# Fitting a nanobody to a DUF1508 protein

The target, a DUF1508 domain-containing protein from Pseudomonadaceae, poses a mixed chemical problem. Its helical surface places acidic, basic and greasy side chains close together, next to a loop with exposed backbone. A binder has to cover the nonpolar parts without leaving polar groups buried and unpaired.

Target sequence: MSGWFELKKSSSGTWRVRLKTAEATLLDKGQFDDRAAAEASIALFRENCVHPERYVRRIDSSGKNYFKLRSANRDIITKSHLYDSEPTLDKAIETIMRVGTTQLIKEA

Starting nanobody: EVQLVESGGGLVQAGGSLGLSCSASGLTISDYFFGWYRQAPGKQREFVARIFPDGTAIYADTVKGRFTISRDNAKNTVYLQMNSLKPEDTAVYYCSSFSIRHRLYWGQGTLVTVSS

Predicted complex (target, then binder):
């Protein structure tokens, strides 16, 4: 399974980051002021996504499953999509841990 | 009860090689994610390498091309081969096992010292 980050500049001039595989978008984080901020966000994600204890599993008010990814200092790096079940969240975390350190960056 | 025991640490000169082992009991290693992490004095624990249940591996950028994670399912043992060692590789190396739905397990660590 291969993964890559996608960088996209919007018409408003802000930048968006996605982590993708052929089957899914695993991270979708937007509205960085410039390319350097978006790339710094990717670097921070790469450093943290390999630490299983930095995924904090949560359930929202509608019963959907998600995670927050934390840094070593407990700062929130990102929040995941909402998932219908614990197994689907677990598979997303496994996929992120497999592909989230990819050095592949594609500009859309 | 799950136990992970690291071995193979020691003193080695820069440019040298060292092989670490992580023997597992209480689990079948092919069912789990296994990783090597390291911690130098005064620093945060950092990721080194992971091997997945399907046998694929990922590496930290700082060790890519020099270190190889592998496993022997028959011996229930995970390995880390470290080549082209540098003084900055000096650390206590920890083996860990993880299943998404099970708790994270750690070994007690093995010290690797790389002298210049």
């Amino acid at each position: 399974m291969s993964g890559w980050f996608e960088l996209k500049k919007s018409s408003s001039g802000t930048w968006r980051v996605r982590l993708k595989t052929a089957e899914a978008t695993l991270l979708d984080k937007g509205q960085f002021d410039d390319r350097a901020a978006a790339e710094a966000s990717i670097a921070l994600f790469r450093e943290n996504c390999v630490h299983p204890e930095r995924y904090v599993r949560r359930i929202d008010s509608s019963g959907k499953n998600y995670f927050k990814l934390r840094s070593a200092n407990r700062d929130i790096i990102t929040k995941s999509h909402l998932y219908d079940s614990e197994p689907t969240l677990d598979k997303a975390i496994e996929t992120i841990m497999r592909v989230g350190t990819t050095q592949l960056i594609k500009e859309a | 009860e799950v136990q992970l025991v690291e071995s193979g640490g020691g003193l080695v000169q820069a440019g040298g090689s060292l092989g670490l082992s992580c023997s597992a009991s209480g689990l079948t290693i092919s069912d789990y994610f296994f990783g090597w992490y390291r911690q130098a004095p005064g620093k945060q624990r950092e990721f080194v390498a992971r091997i997945f249940p399907d046998g694929t591996a990922i590496y930290a950028d700082t060790v890519k091309g020099r270190f190889t994670i592998s496993r022997d399912n028959a011996k229930n043992t995970v390995y880390l081969q470290m080549n082209s060692l540098k003084p900055e590789d000096t650390a206590v190396y920890y083996c860990s096992s993880f299943s998404i739905r099970h708790r994270l397990y750690w070994g007690q660590g093995t010290l690797v010292t790389v002298s210049s």

Residues are numbered sequentially along each chain, not by an antibody convention. All structures and outcomes here come from computational prediction of the interface, and none is measured. Each variant is compared with the parent sequence, meaning the best design up to that point.

## CDR3 and CDR2 along the target's helix

The first substitution is R101Y in CDR3, where the binder's Arg101 forms a salt bridge with target Asp90. If the binder undergoes this change, its complex is predicted to form far less readily. The variant has no reliable docked position, so its contacts cannot be read. Tyrosine has no positive charge to offer this acidic patch, which may be part of the cost.

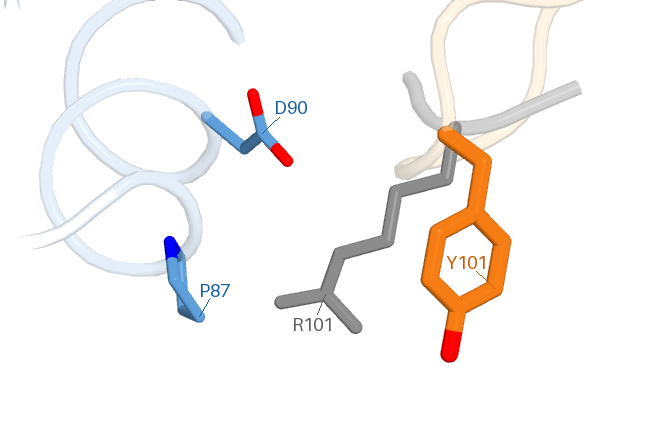
R101Y beside target Pro87 and Asp90, with the old side chain in gray, the new one in orange and target residues in blue. Here and below, any dashes link polar atoms that lie close in one sampled model; only those that persist from model to model count as bonds in the text.

F52L alters the CDR2 ring that rests against target Met97 and Arg98. In the prediction, this binder falls far behind the parent sequence. Its placement is also uncertain. Leucine is hydrophobic too, but it probably cannot match the broad, flat surface that phenylalanine lays against these long side chains.

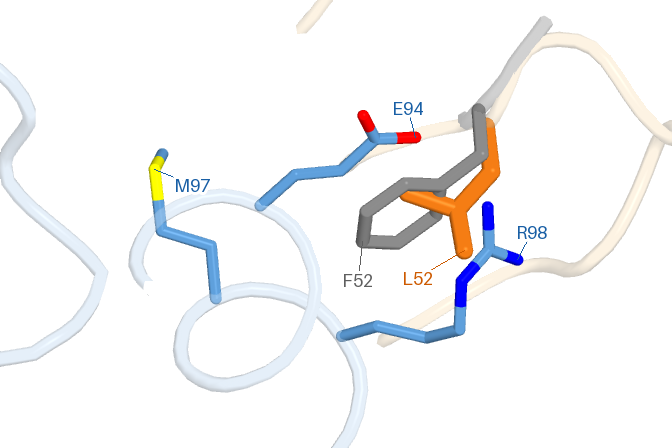
F52L near target Glu94, Met97 and Arg98, with the variant laid onto the earlier design's pose.

Back in CDR3, I100M replaces an isoleucine that lies against target Asp90 and Glu94 and hydrogen-bonds through its backbone to target Arg57. What follows for modelled binding is a large enhancement. Met100 loses that hydrogen bond but keeps both acidic neighbours and reaches target Ile93, while the binder's Leu104 now meets target Glu53. A longer, unbranched side chain seems to settle better onto the helix. I100M enters the parent sequence.

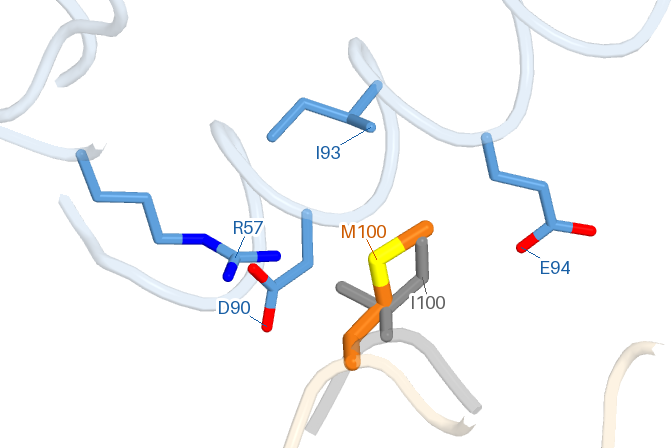
I100M among target Arg57, Asp90, Ile93 and Glu94.

## CDR2 between the target's loop and helix

R50S shortens the binder's Arg50, which hydrogen-bonds to the backbone of target Val50. With this substitution, the complex is expected to form much less readily. Ser50 makes no lasting contact, and the surroundings shift. Binder Phe33 moves from target Glu94 to Met97 and binder Leu104 gains target Pro52, while binder Ile58 and Asp61 lose target Arg98 and Gln103, respectively. Serine is presumably too short to reach the loop.

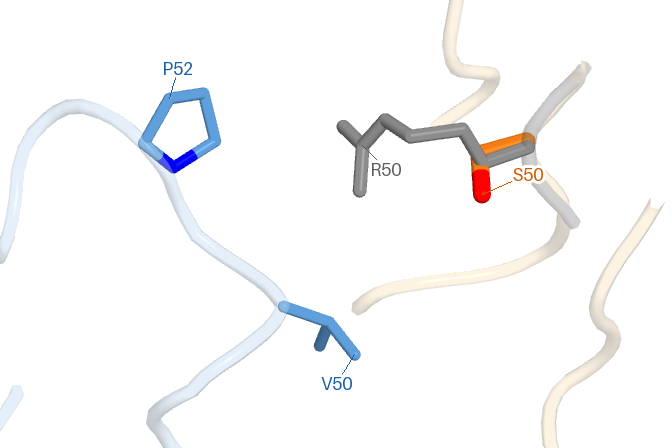
R50S beside target Val50 and Pro52.

R50G+D54R+L104D changes that same arginine, the binder's Asp54, which forms a salt bridge with target Arg98, and its Leu104, which touches target Glu53. The variant is computed to underperform the parent sequence badly. No dependable pose emerges. Glycine removes the side chain that reached the loop, and the other substitutions could each set like charges together, but their shares of the loss cannot be separated.

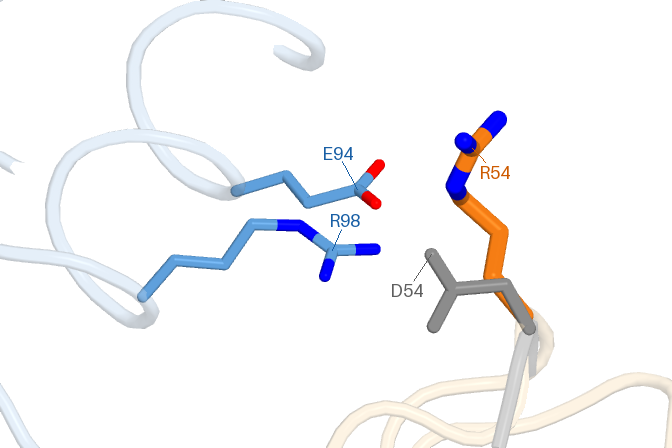
D54R near target Glu94 and Arg98, with the variant laid onto the earlier design's pose.

The binder is next changed by F34T+T56A+I58N. Phe34 in CDR1 has no regular target contact, while in CDR2 Thr56 hydrogen-bonds to target Arg98 and Ile58 leans on it. Predicted binding improves. Thr34 stays out of contact and Ala56 only grazes Arg98, but Asn58 lies against Arg98 and hydrogen-bonds to the backbone of both Met97 and Arg98. An amide suits backbone groups left available near the end of a helix, so Asn58 is a plausible contributor, although no variant isolates it. All three substitutions are carried forward.

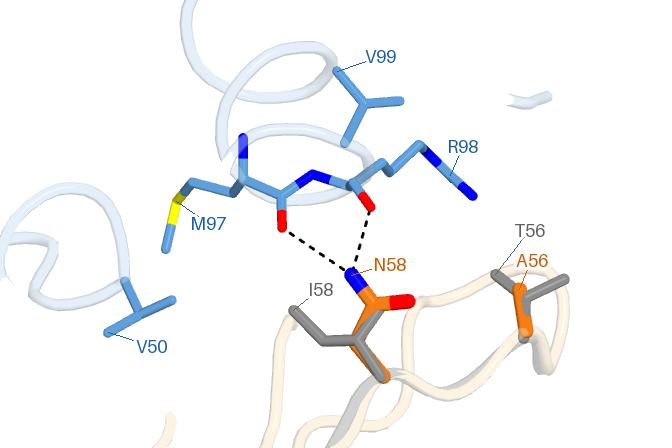
I58N and T56A with target Val50, Met97, Arg98 and Val99.

## Combinations across CDR2 and CDR3

R50K+D54F+L104F replaces the binder's hydrogen-bond donor to target Val50, its partner for target Arg98, and the leucine now resting on target Pro52 and Glu53. The complex is predicted to form far less readily. The model cannot place this binder with confidence. Lysine keeps the charge but lacks arginine's planar array of donors, and phenylalanine cannot form a salt bridge. Either, or the added bulk at 104, could matter.

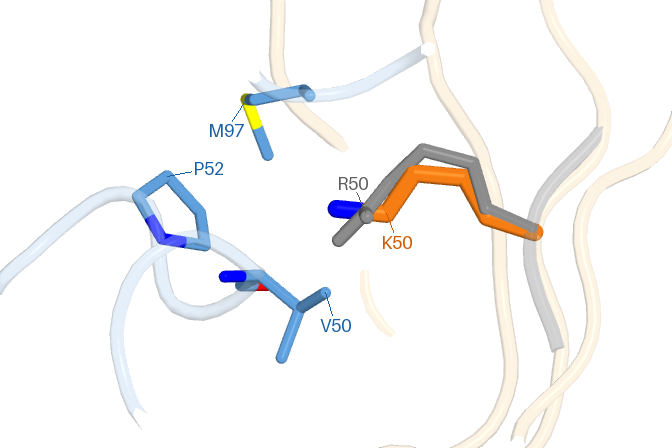
R50K near target Val50, Pro52 and Met97, with the variant laid onto the earlier design's pose.

D54H+N58D+F98Y alters the Asp54 salt bridge, the Asn58 backbone bonds and the binder's Phe98, a CDR3 ring set against target Pro52 and Met97. This variant is modelled as far weaker than the parent sequence. Its pose is unresolved, so explanations are tentative. Histidine removes the negative charge at 54, aspartate cannot donate hydrogen bonds as asparagine does, and tyrosine brings a hydroxyl toward a nonpolar patch.

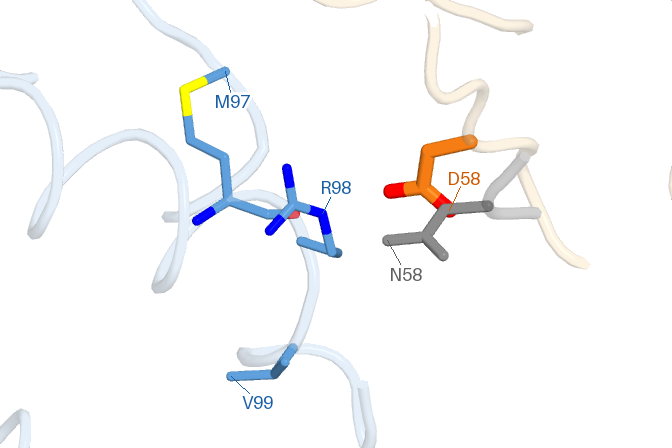
N58D beside target Met97, Arg98 and Val99.

D54L changes only the aspartate paired with target Arg98. The computed consequence is a severe impairment of binding. Leu54 makes no consistent target contact. Because leucine is roughly similar in shape but nonpolar, this single substitution suggests that the carboxylate is what counts here.

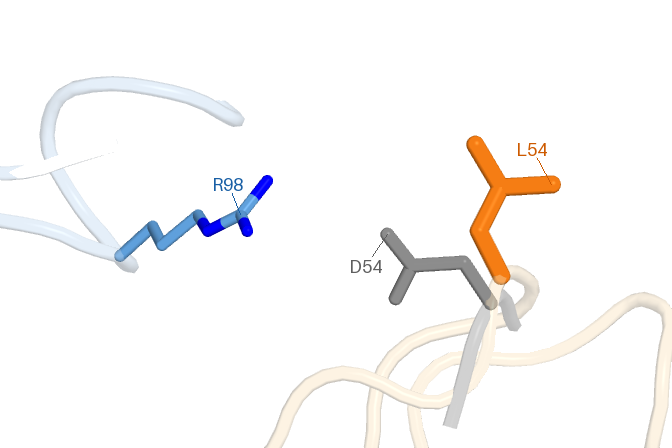
D54L beside target Arg98.

N58Q+F98Q+L104N puts new amides in place of Asn58, bonded to the backbone of target Met97 and Arg98, and of Phe98 and Leu104, which between them cover target Pro52, Glu53 and Met97. The complex is expected to form much less readily. Gln58 hydrogen-bonds to the Met97 backbone and to target Thr101. Gln98 keeps only Pro52, which Asn104 scarcely reaches. Binder Phe33 gains Met97, and binder Met100 loses target Glu94. Thinner hydrophobic cover around Pro52 and Met97 is a likely cause.

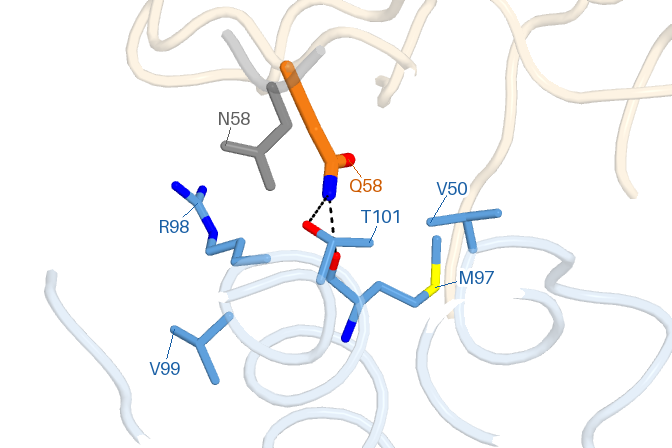
N58Q with target Val50, Met97, Arg98, Val99 and Thr101.

D54P+F98I+M100Q replaces the salt-bridging aspartate, the ring on target Pro52 and Met97, and the methionine lying along target Asp90, Ile93 and Glu94. The variant ranks far below the parent sequence in the prediction. No trustworthy arrangement is found. Losing Asp54 may be enough, although a smaller side chain at 98 and a polar one at 100 could add to the cost.

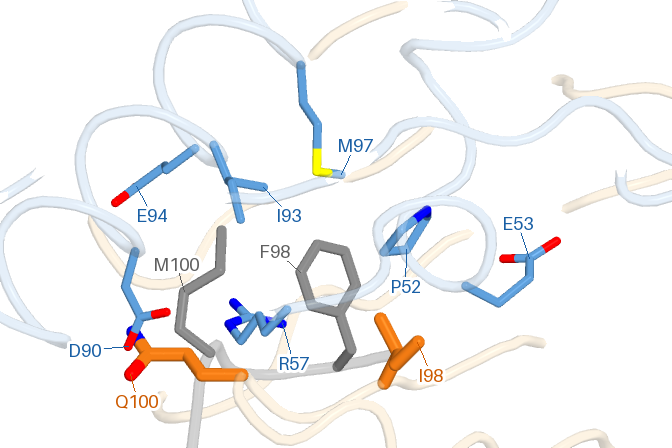
M100Q and F98I with target Pro52, Glu53, Arg57, Asp90, Ile93, Glu94 and Met97.

## CDR1

I29V trims a binder residue that has no persistent contact with the target. There is essentially no net effect on predicted binding. Val29 also stays clear of the target, so the lost methyl group probably goes unnoticed at the interface. The parent sequence keeps Ile29.

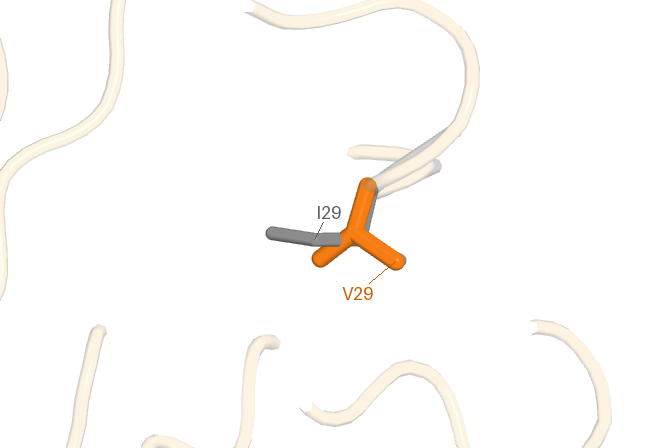
I29V, with no target residue close enough to be drawn.

## Charged and nonpolar positions in CDR2 and CDR3

D54Y+F98L+M100D returns to the binder residues that meet target Arg98, the Pro52 and Met97 patch, and the helix around Ile93. With these substitutions, the complex is computed to form far less readily. The docking is too uncertain to interpret. The salt bridge is again impossible, the ring at 98 is gone, and an aspartate at 100 could be repelled by target Asp90 and Glu94.

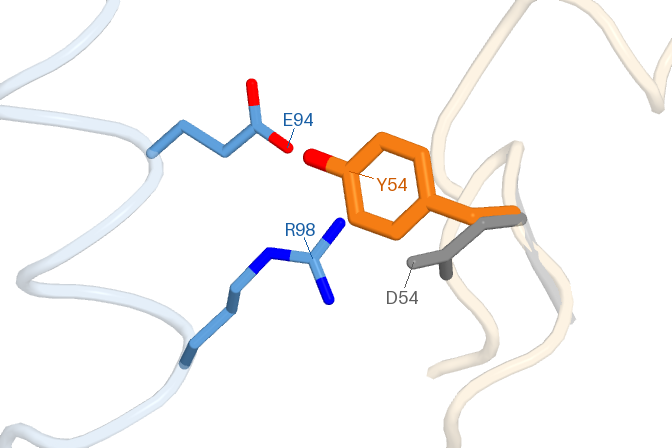
D54Y near target Glu94 and Arg98, with the variant laid onto the earlier design's pose.

R50L+N58K+R101E replaces Arg50, bonded to the backbone of target Val50, Asn58, bonded to that of target Met97 and Arg98, and Arg101, which only brushes target Asp90 in the current parent sequence. The variant is predicted to underperform, though not drastically. Leu50 just skims Met97, Glu101 has no stable contact, and binder Asp61 loses target Gln103. Lys58 stretches across target Val50, Arg98 and Thr101, hydrogen-bonding to Thr101 and the Arg98 backbone. These contacts may partly offset the loss of both arginines.

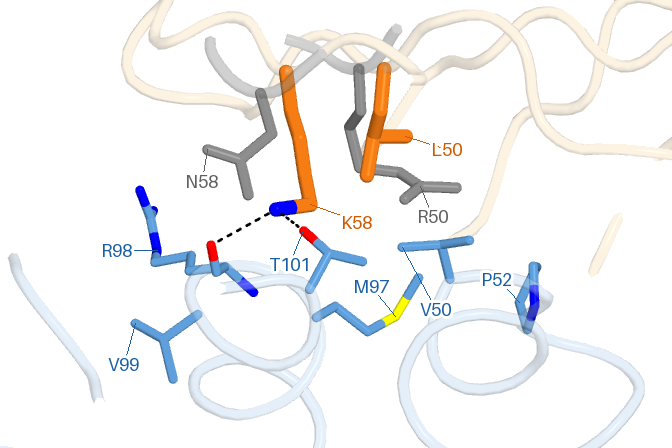
N58K and R50L with target Val50, Pro52, Met97, Arg98, Val99 and Thr101.

The binder is changed by F52G+F98I+L104F, affecting the ring on target Met97 and Arg98, the ring on target Pro52 and Met97, and the leucine on target Pro52 and Glu53. Modelled binding is greatly impaired. The binder has no well-defined position on the target. Removing both rings probably leaves Met97 poorly covered, and the earlier F52L variant suggests that the change at 52 could suffice.

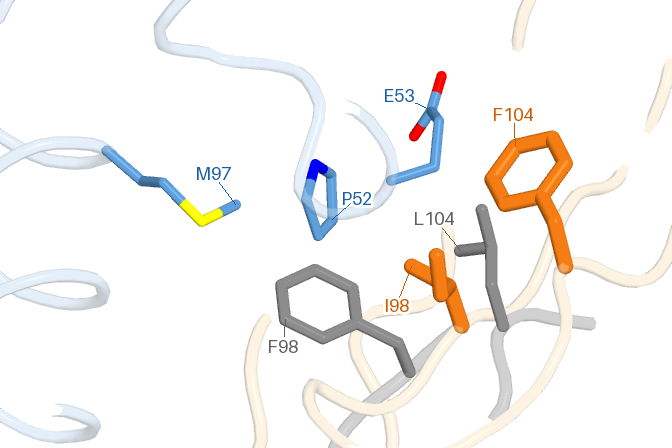
L104F and F98I beside target Pro52, Glu53 and Met97.

S99R lengthens a CDR3 residue that makes no sustained target contact. The complex is predicted to form more readily. Arg99 finds no steady partner either, and binder Asn58 loses its hydrogen bond to the backbone of target Arg98, so these contacts do not explain the gain. An effect on loop shape, or a longer-range attraction to the acidic helix, is possible. S99R joins the parent sequence.

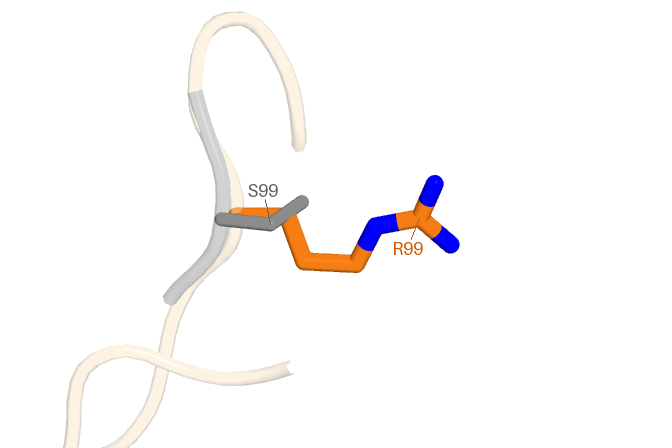
S99R, with no target residue near enough to be drawn.

## The whole interface

The best design carries F34T+T56A+I58N+S99R+I100M. It is predicted to bind far better than the starting nanobody, and its interface is modelled with confidence.

Final nanobody: EVQLVESGGGLVQAGGSLGLSCSASGLTISDYFTGWYRQAPGKQREFVARIFPDGAANYADTVKGRFTISRDNAKNTVYLQMNSLKPEDTAVYYCSSFRMRHRLYWGQGTLVTVSS

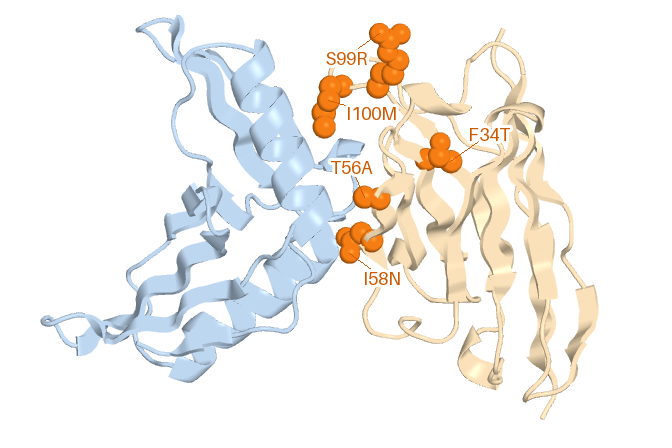
The whole final complex, with the target in pale blue, the binder in pale orange and the side chains that differ from the start as orange spheres.

Along the target's helix, the predictions favor nonpolar cover flanked by complementary charges. The binder's Phe52 covers Glu94, Met97 and Arg98, and a flexible methionine at 100 reaches Ile93. On one side, binder Asp54 pairs with target Arg98. On the other, binder Arg101 forms salt bridges with target Glu86 and Asp90 in the final model, despite lying near target Arg57.

Around the target's loop, they favor a long hydrogen-bond donor, binder Arg50, at the Val50 backbone, which the framework's Tyr37 also bonds and Phe47 adjoins. Binder Phe98 and Leu104 cover target Pro52, although both were changed only in combinations. Asparagine at binder position 58 suits the target's Met97 backbone and Thr101, and arginine is preferred to serine at binder position 99 for reasons that remain unclear.

The predictions argue most directly against shrinking the binder's Phe52 or Arg50, removing the charge from its Asp54, or exchanging its Arg101 for tyrosine. With less certainty, they also discourage polar side chains in place of its Phe98, Met100 and Leu104.